Biochemist: The target is N-acetyl-S-hydroxy-L-cysteine reductase from Bacillales, possibly just one domain of it: MSDVVNIVVWSKKGCSYCEEVKNYLNEKGFPFQNIDVSEKEKLRDILQVKYGVRHVPVVEIGRGNQYQGITEIGIEHLDLALANHAQIKEAKR

The starting binder is a nanobody, numbered sequentially along its chain: EVQLVESGGGVVQPGRSLRLSCAASGFTLSDSNMHWVRQAPGKGLEWIGNIHTGGSIQYNPSLKSLVTISRDDSTNTLYLQMNSLRAEDTAIYYCARIAEYPFEEYPSDVSWGKGTLVTVSS

Computed backbone of the complex, before any changes:
């Protein structure tokens, strides 16, 4: 059974929490797409209309048509969301 | 170079359906995160939904029962189907493209269309 999820990370340069998220995903072997909002206020407009926040990181996790946006800072929120979307063993690490 | 042209807006009666189109050029739709957003008179922007590069679709929960997003890759066109239209659906409807790249290989960017006006009036 497939455990692969689609992951999109909204990030900016100089954001330590953003780097934590990316490093975590890389270490777990999760591919992700990156949306770098640095100096791109129009990108933040979409983030704001979609999730109600202009801060980063925001992690989108989805499989099929079941997506969620994680706007809370902290790897524990990412871990929980990954476990909820798929049978991903990395969440137990 | 990158262009997004919305069409299909106009005046429609309440209860009717309308399909909006967003014709894309300068990029491949299936490689982009495409969004529909609207702005009613005197209001802020409201997110309708998006289709991710892998084809997965998310909707604004308050609009989910009324809208359907689809994409025709052969014509490079994004669609928004709207059903059971109400006066509060009167708005300018925009499509927007977010260029996403793996592993930060290229700069992210956003392109907005110019919008198409939908007026729901009896």
């Amino acid at each position: 059974m497939s455990d692969v999820v689609n992951i999109v990370v909204w990030s900016k340069k100089g954001c330590s929490y953003c780097e934590e998220v990316k490093n975590y995903l890389n270490e777990k072997g999760f591919p992700f797409q990156n949306i770098d909002v640095s100096e791109k206020e129009k990108l933040r407009d979409i983030l704001q209309v979609k999730y109600g926040v202009r801060h980063v990181p925001v992690v989108e996790i989805g499989r099929g048509n079941q997506y969620q946006g994680i706007t809370e800072i902290g790897i524990e929120h990412l871990d929980l969301a990954l476990a909820n979307h798929a049978q991903i063993k990395e969440a137990k690490r | 170079e990158v262009q997004l042209v919305e069409s299909g807006g106009g005046v429609v009666q309440p209860g009717r359906s309308l399909r909006l189109s967003c014709a894309a050029s300068g990029f491949t739709l299936s490689d982009s995160n495409m969004h529909w957003v609207r702005q009613a008179p005197g209001k802020g922007l409201e997110w309708i939904g998006n289709i991710h590069t892998g084809g997965s679709i998310q909707y604004n929960p308050s609009l989910k029962s009324l809208v359907t997003i689809s994409r025709d890759d052969s014509t490079n066109t994004l669609y928004l189907q709207m059903n059971s239209l109400r006066a509060e659906d009167t708005a300018i409807y925009y499509c927007a493209r977010i260029a996403e790249y793996p592993f930060e290989e290229y700069p992210s960017d956003v392109s907005w269309g110019k919008g198409t006006l939908v007026t729901v009036s009896s």

How does it sit?

Structural biologist: All structures and binding effects here are predicted by a model, not measured in a laboratory. In CDR3, Ile98 rests on a hydrophobic patch of target Trp10, Ile35, Leu43 and Ile46, while Tyr101 and Ser108 hydrogen-bond to the target's backbone. CDR2 lies against target Lys50 and Tyr67. Framework Leu45, Trp47 and Trp112 cover the target's helical surface from Lys42 to Lys50. This is our template until a better design takes over.

Biochemist: What happens with His52 to Asn and Gln58 to Arg in CDR2, plus Pro102 to Tyr in CDR3?

Structural biologist: Computed binding goes down, so the template stays. Binder His52 and Gln58 both lean on target Tyr67, Gln58 hydrogen-bonds to target Lys50, and Pro102 only grazes the target. The new design cannot be placed reliably, leaving its contacts and the responsible replacement unknown.

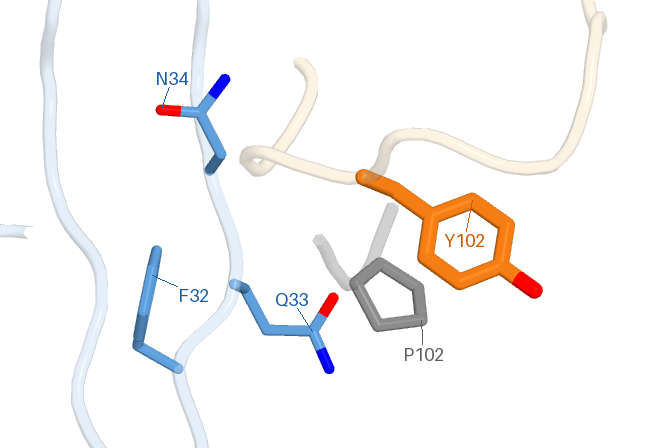
Pro102 to Tyr, overlaid on the earlier pose, with the old side chain gray, the new one orange, and target Phe32, Gln33 and Asn34 blue. Here and below, any dashes link polar atoms that lie close in one sampled model; the description keeps to bonds found in a majority of the models.

Biochemist: And Asn50 to Trp in CDR2, with Pro102 to Phe and Val110 to Glu in CDR3?

Structural biologist: The predicted effect is negative, and none is kept. In the template, Asn50 hydrogen-bonds to target Lys50, and Val110 lies against target Lys42 and Leu43. Bulk at the former site or charge at the latter might fit poorly, but there is no dependable pose to check.

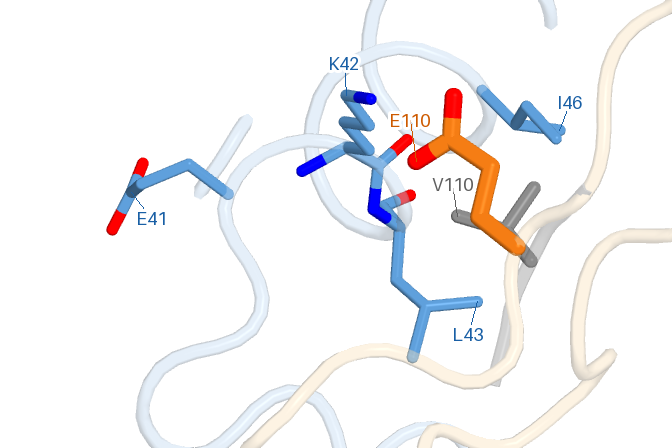
Val110 to Glu, overlaid on the earlier pose, near target Lys42, Leu43 and Ile46.

Biochemist: What about Ser108 to Glu alone, in CDR3?

Structural biologist: It is predicted to destabilize the complex, so serine stays. Serine nestles against target Ile35 and Asp36, hydrogen-bonding to the backbone of Asn34 and Asp36. Glutamate is longer and cannot donate those bonds, a plausible cause, although its pose is uncertain.

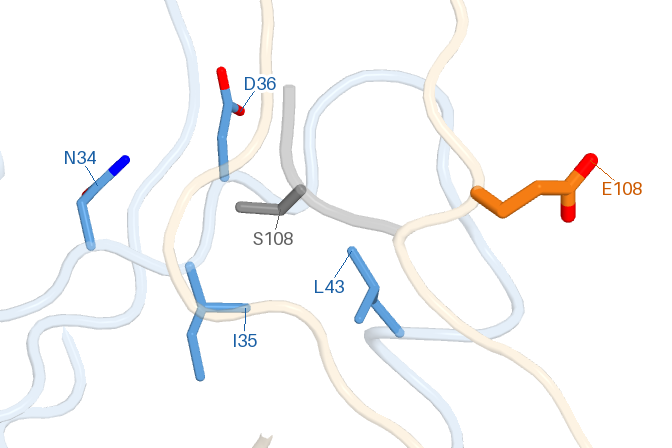
Ser108 to Glu, overlaid on the earlier pose, beside target Asn34, Ile35 and Asp36.

Biochemist: How does Ser56 to Gly in CDR2 fare?

Structural biologist: Computed binding goes up, and this design becomes the template. Glycine gives up serine's hydrogen bond to the backbone of target Gly64 and most of its contact with target Tyr67. However, binder Ile57 gains a backbone hydrogen bond to target Asn65, so the added flexibility may help the loop settle.

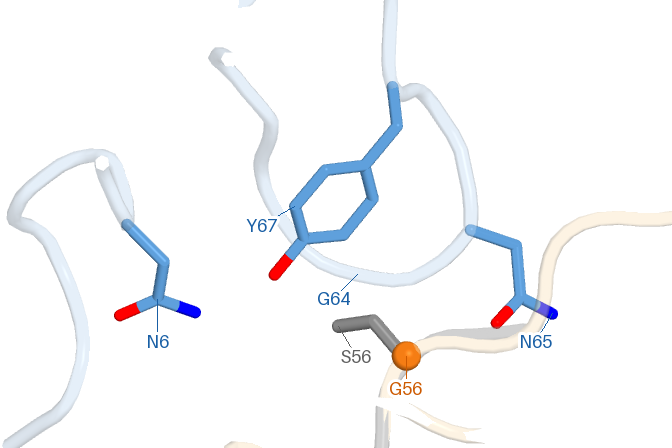
Ser56 to Gly beside target Gly64, Asn65 and Tyr67.

Biochemist: What does His52 to Val do?

Structural biologist: The predicted effect is strongly negative, and histidine stays. Its ring lies against target Tyr67, which a short, branched valine may be unable to reach. That is an inference, since no trustworthy pose emerges.

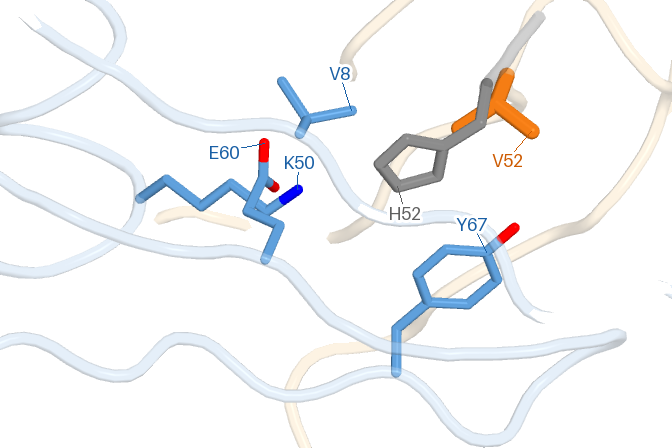
His52 to Val with target Val8, Lys50, Glu60 and Tyr67.

Biochemist: And His52 to Tyr?

Structural biologist: This replacement is predicted to stabilize the complex and joins the template. Tyrosine keeps the contact with target Tyr67, extends to target Val8 and Glu60, and hydrogen-bonds to target Lys50 and Glu60. A larger ring tipped with a hydroxyl seems to suit this partly greasy, partly charged site, even though binder Ile57 loses its backbone bond.

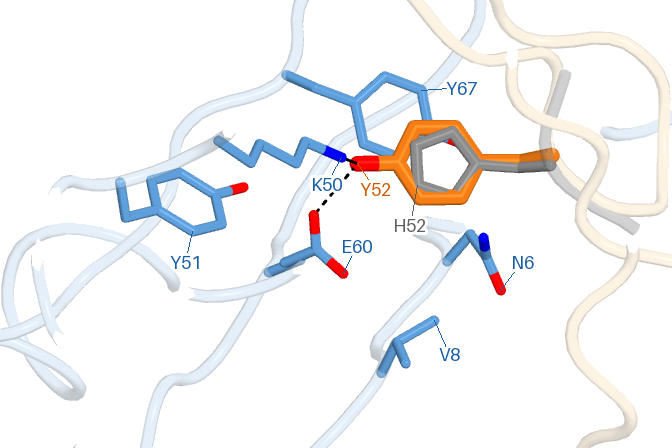
His52 to Tyr among target Val8, Lys50, Glu60 and Tyr67.

Biochemist: What about Ile57 to Asn, also in CDR2?

Structural biologist: Computed binding is essentially unchanged, and so the template stays. Where isoleucine skims the target loop, asparagine makes a backbone-to-backbone hydrogen bond with target Gly64. Binder Gln58 also gains a bond to target Tyr51. Such bonds may only repay the cost of displacing water.

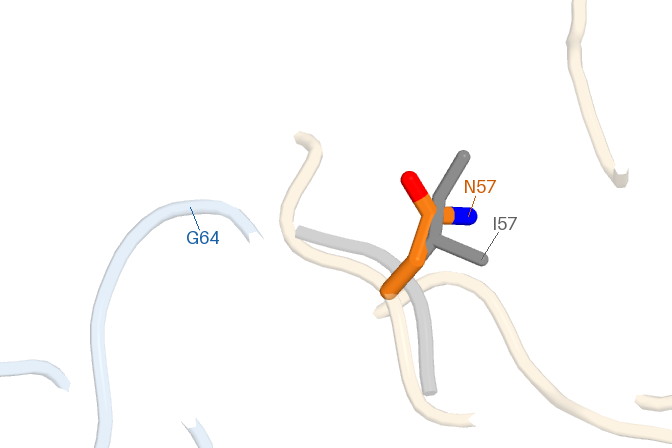
Ile57 to Asn next to target Gly64.

Biochemist: How about Asn33 to Arg in CDR1?

Structural biologist: The predicted effect is neutral, and it is not adopted. Asparagine hardly reaches target Ile35, whereas arginine forms a salt bridge with target Glu60, and binder Ile57 regains its bond to target Asn65. But arginine also approaches the positive target Lys50, so attraction and repulsion may cancel.

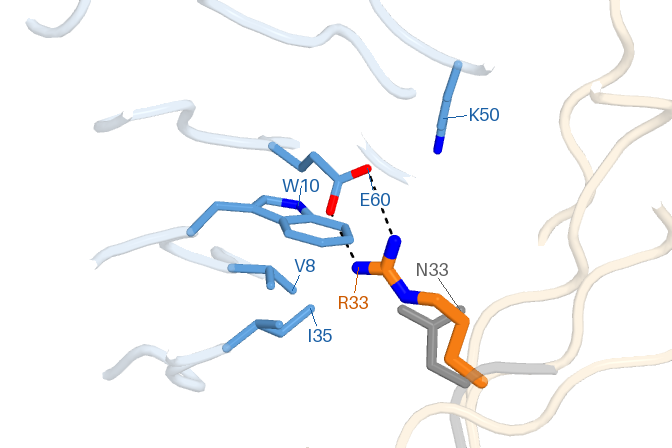
Asn33 to Arg with target Ile35, Lys50 and Glu60.

Biochemist: What comes of combining Ile57 to Thr, Gln58 to Met and Val110 to Leu?

Structural biologist: Computed binding goes up, and all three enter the template. Binder Thr57 bonds backbone to backbone with target Gly64. Met58 trades glutamine's hydrogen bond for broader packing across target Lys50, Tyr51, Tyr67 and Gln68. Leu110 keeps valine's contacts and adds target Ile46. Greater nonpolar coverage may explain the gain, but no single replacement can take the credit.

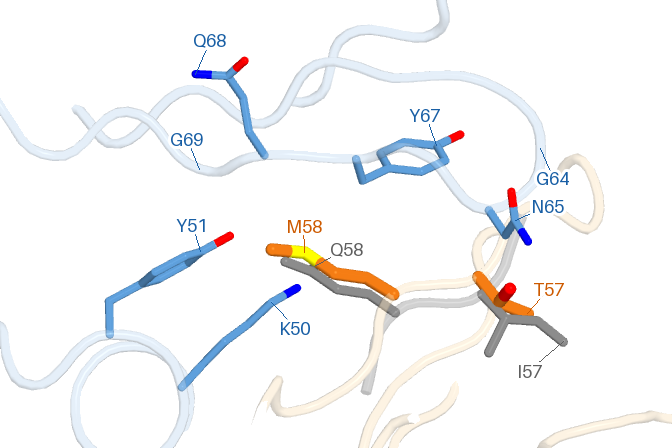
Gln58 to Met and Ile57 to Thr near target Lys50, Tyr51, Gly64, Tyr67 and Gln68.

Biochemist: And Glu104 to Tyr, Pro107 to His and Ser108 to Ile, all in CDR3?

Structural biologist: They are predicted to destabilize the complex greatly and are dropped. Binder position 104 loses its salt bridge to target Lys22, and 108 loses its hold on target Ile35 and Asp36. Neither residue at 107 makes lasting contact. The nanobody shifts, picking up CDR1 and framework contacts but breaking Thr57's backbone bond. This stretch of CDR3 may help set the pose.

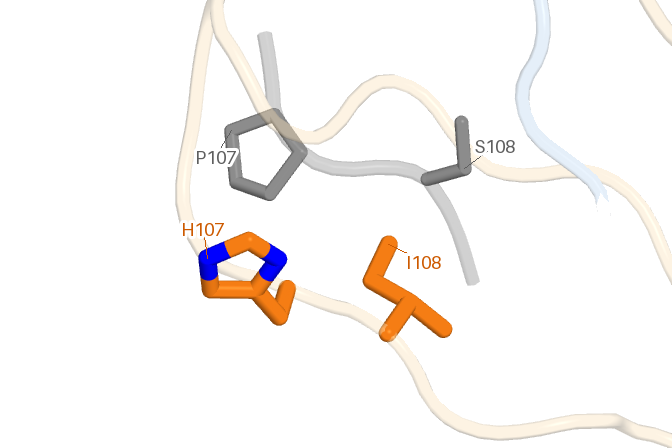
Ser108 to Ile and Pro107 to His, with the old binder overlaid on the new pose and no target residue near enough to draw.

Biochemist: What about Ser32 to Asp, Gly54 to Asp and Glu100 to Val, one in each CDR?

Structural biologist: The predicted effect is positive, making this the template. Binder Asp54 hydrogen-bonds to target Tyr67, where glycine makes no lasting contact. Val100 lets go of target Val8 but stays on Gln33 and Ile35, perhaps suiting that surface better than a charge. Binder position 32 remains off the interface. Elsewhere, binder Thr53 bonds to target Gln33, and Ser108 now uses its own backbone to bond with target Asp36. The contributions cannot be separated.

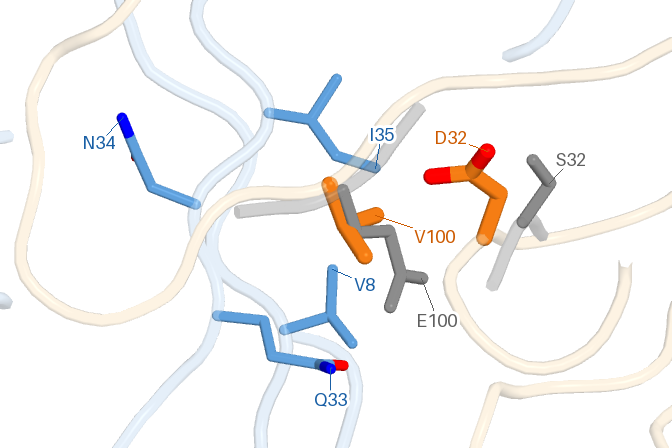
Glu100 to Val and Ser32 to Asp with target Val8, Gln33 and Ile35.

Biochemist: How do Glu104 to Ser, Glu105 to Ser and Leu110 to Ile compare?

Structural biologist: Computed binding holds level, so the template stands. In it, binder Glu105 carries the salt bridge to target Lys22 but also sits near target Glu19. Serine removes both attraction and repulsion. Ser104 and Ser105 make backbone hydrogen bonds to target Asn34 and Lys13, respectively. Ile110 adds target Lys40 to leucine's contacts, while binder Leu45 leaves target Val49. These exchanges may balance.

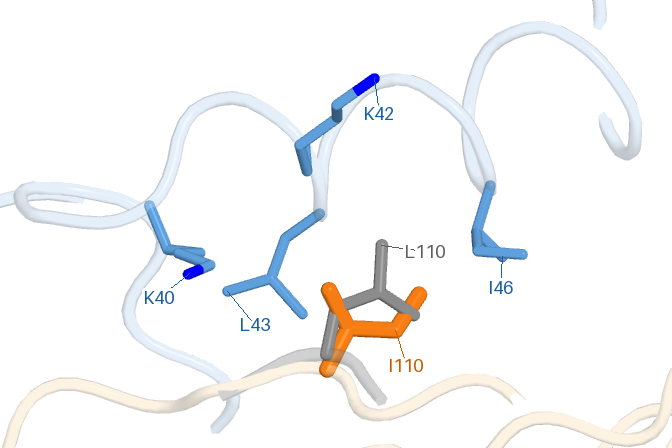
Leu110 to Ile beside target Lys40, Lys42, Leu43 and Ile46.

Biochemist: And Asp54 to Asn, Gly56 to Ser and Val100 to Gln?

Structural biologist: Computed binding goes down sharply, and none carries forward. Binder Ser56 gains a hydrogen bond to target Tyr67 as position 54 loses one. Gln100 lacks valine's contact with target Ile35, and binder Thr53 and Pro107 disengage from target Gln33 and Glu39. The earlier preference for Gly56 suggests serine contributes, though the blame may be shared.

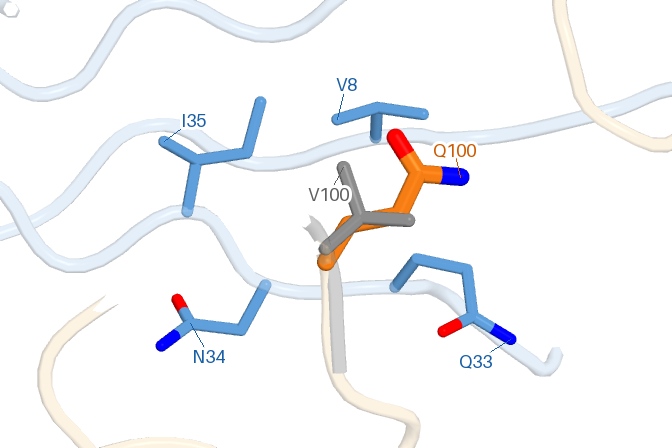
Val100 to Gln near target Val8, Gln33 and Ile35.

Biochemist: What does Asn33 to Ile do?

Structural biologist: Its predicted effect is negligible, so asparagine stays. Isoleucine turns a glancing contact with target Val8 into real packing, and binder His35 meets target Ile46. As with arginine here, extra contacts bring no clear benefit.

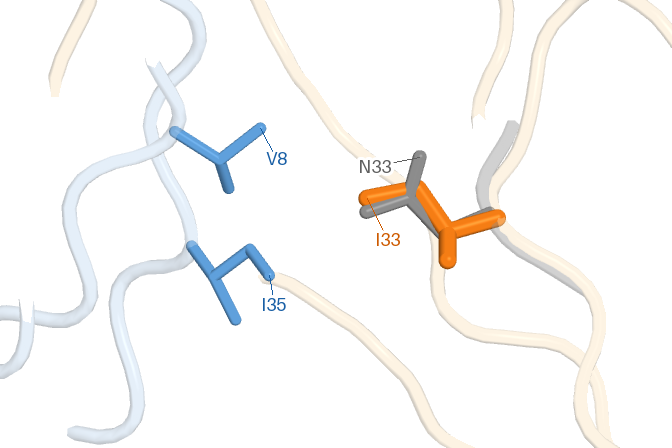
Asn33 to Ile beside target Val8 and Ile35.

Biochemist: What about Tyr52 to Asn?

Structural biologist: That is predicted to destabilize the complex, and tyrosine stays. Asparagine still touches target Tyr67, but loses the packing against target Val8 and Glu60 and the hydrogen bonds to target Lys50 and Glu60. Polarity without reach appears insufficient.

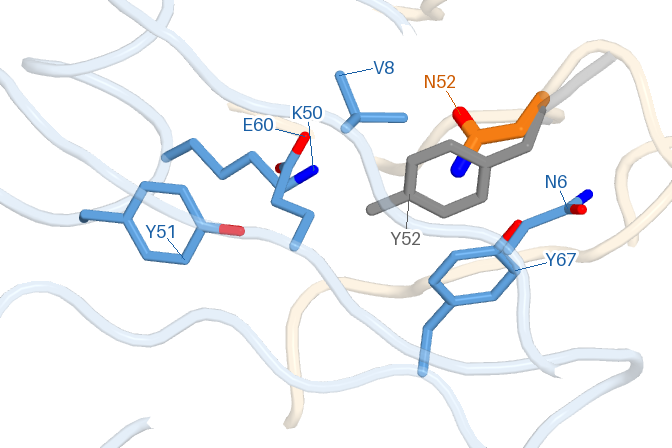
Tyr52 to Asn among target Val8, Lys50, Glu60 and Tyr67.

Biochemist: And Pro102 to Leu?

Structural biologist: Computed binding scarcely moves, and the template keeps proline. Both side chains merely brush target Phe32 and Gln33, suggesting a peripheral position. Binder Met58 loses contact with target Gln68 at no evident cost.

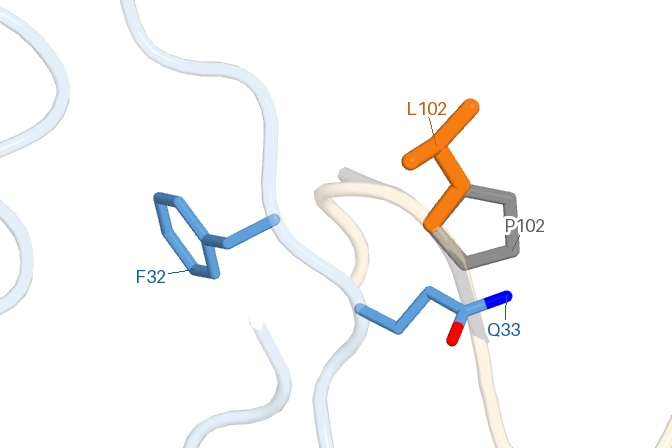
Pro102 to Leu next to target Phe32 and Gln33.

Biochemist: How does Val100 to Thr fare?

Structural biologist: The predicted effect is negative, so valine remains. Both lie against target Gln33 and Ile35, so these contacts don't explain it. Threonine swaps a methyl for a hydroxyl, which may be costly to bury there. Binder Ser108 also changes how it bonds to target Asp36, and Met58 leaves target Gln68.

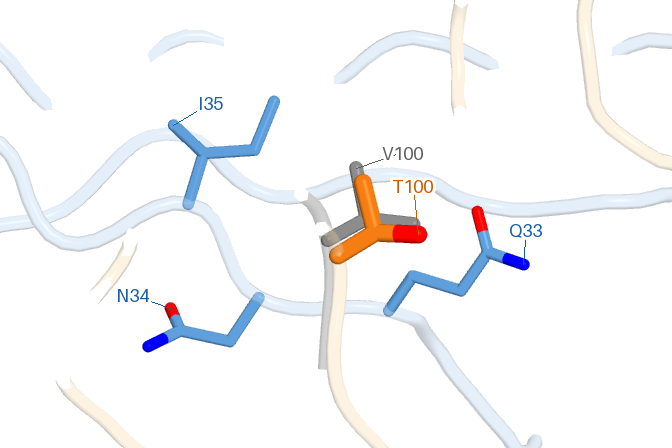
Val100 to Thr beside target Gln33, Asn34 and Ile35.

Biochemist: What happens with Tyr52 to Phe, Asp54 to Asn and Glu105 to Ser?

Structural biologist: Computed binding goes down, and the template is retained. Binder Phe52 preserves the ring's packing but cannot hydrogen-bond to target Lys50 and Glu60. Asn54 still bonds to target Tyr67, while Ser105 gives up the salt bridge to target Lys22. The missing hydroxyl is a reasonable suspect, though this design does not isolate it.

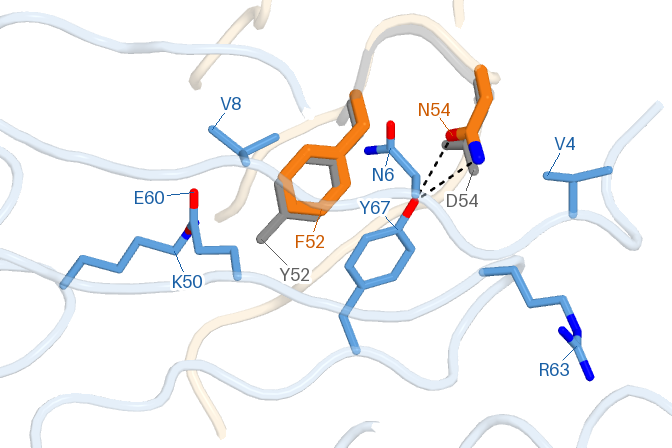
Tyr52 to Phe and Asp54 to Asn with target Asn6, Val8, Lys50, Glu60 and Tyr67.

Biochemist: Which design is best overall?

Structural biologist: The current template, whose computed binding is far above the start's. It carries Ser32 to Asp, His52 to Tyr, Gly54 to Asp, Ser56 to Gly, Ile57 to Thr, Gln58 to Met, Glu100 to Val and Val110 to Leu, and its interface is confidently predicted.

Its sequence is: EVQLVESGGGVVQPGRSLRLSCAASGFTLSDDNMHWVRQAPGKGLEWIGNIYTDGGTMYNPSLKSLVTISRDDSTNTLYLQMNSLRAEDTAIYYCARIAVYPFEEYPSDLSWGKGTLVTVSS

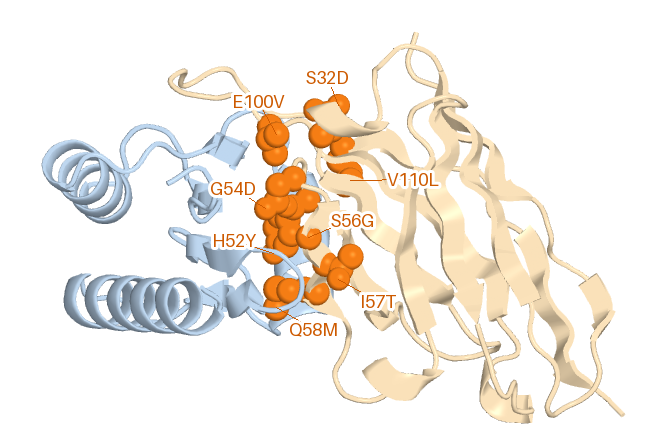
The whole final complex, with the target pale blue, the binder pale orange, and side chains that differ from the start as orange spheres.

Biochemist: So what does this target want from a binder?

Structural biologist: In CDR2, the predictions favor tyrosine at 52, with its ring against target Val8 and Tyr67 and its hydroxyl reaching Lys50 and Glu60, along with glycine at 56. In CDR3, they favor nonpolar valine at 100 over target Ile35, and a small serine at 108 beside the target's backbone. Single replacements support each of these. Binder Asp54, Thr57, Met58 and Leu110 add hydrogen bonds or packing, but are supported only in combinations.

Binder Ile98 and the framework's Leu45, Trp47 and Trp112 cover hydrophobic surface, Tyr101 pairs with the backbone of target Asn34, and Asp109 forms a salt bridge with target Lys40, although no replacement tests them. Binder positions 33 and 102 seem tolerant but offer little.

The predictions argue against short side chains at binder position 52, polar ones at 100 and larger ones at 108. They also suggest little reward for a salt bridge that brings a like charge close by.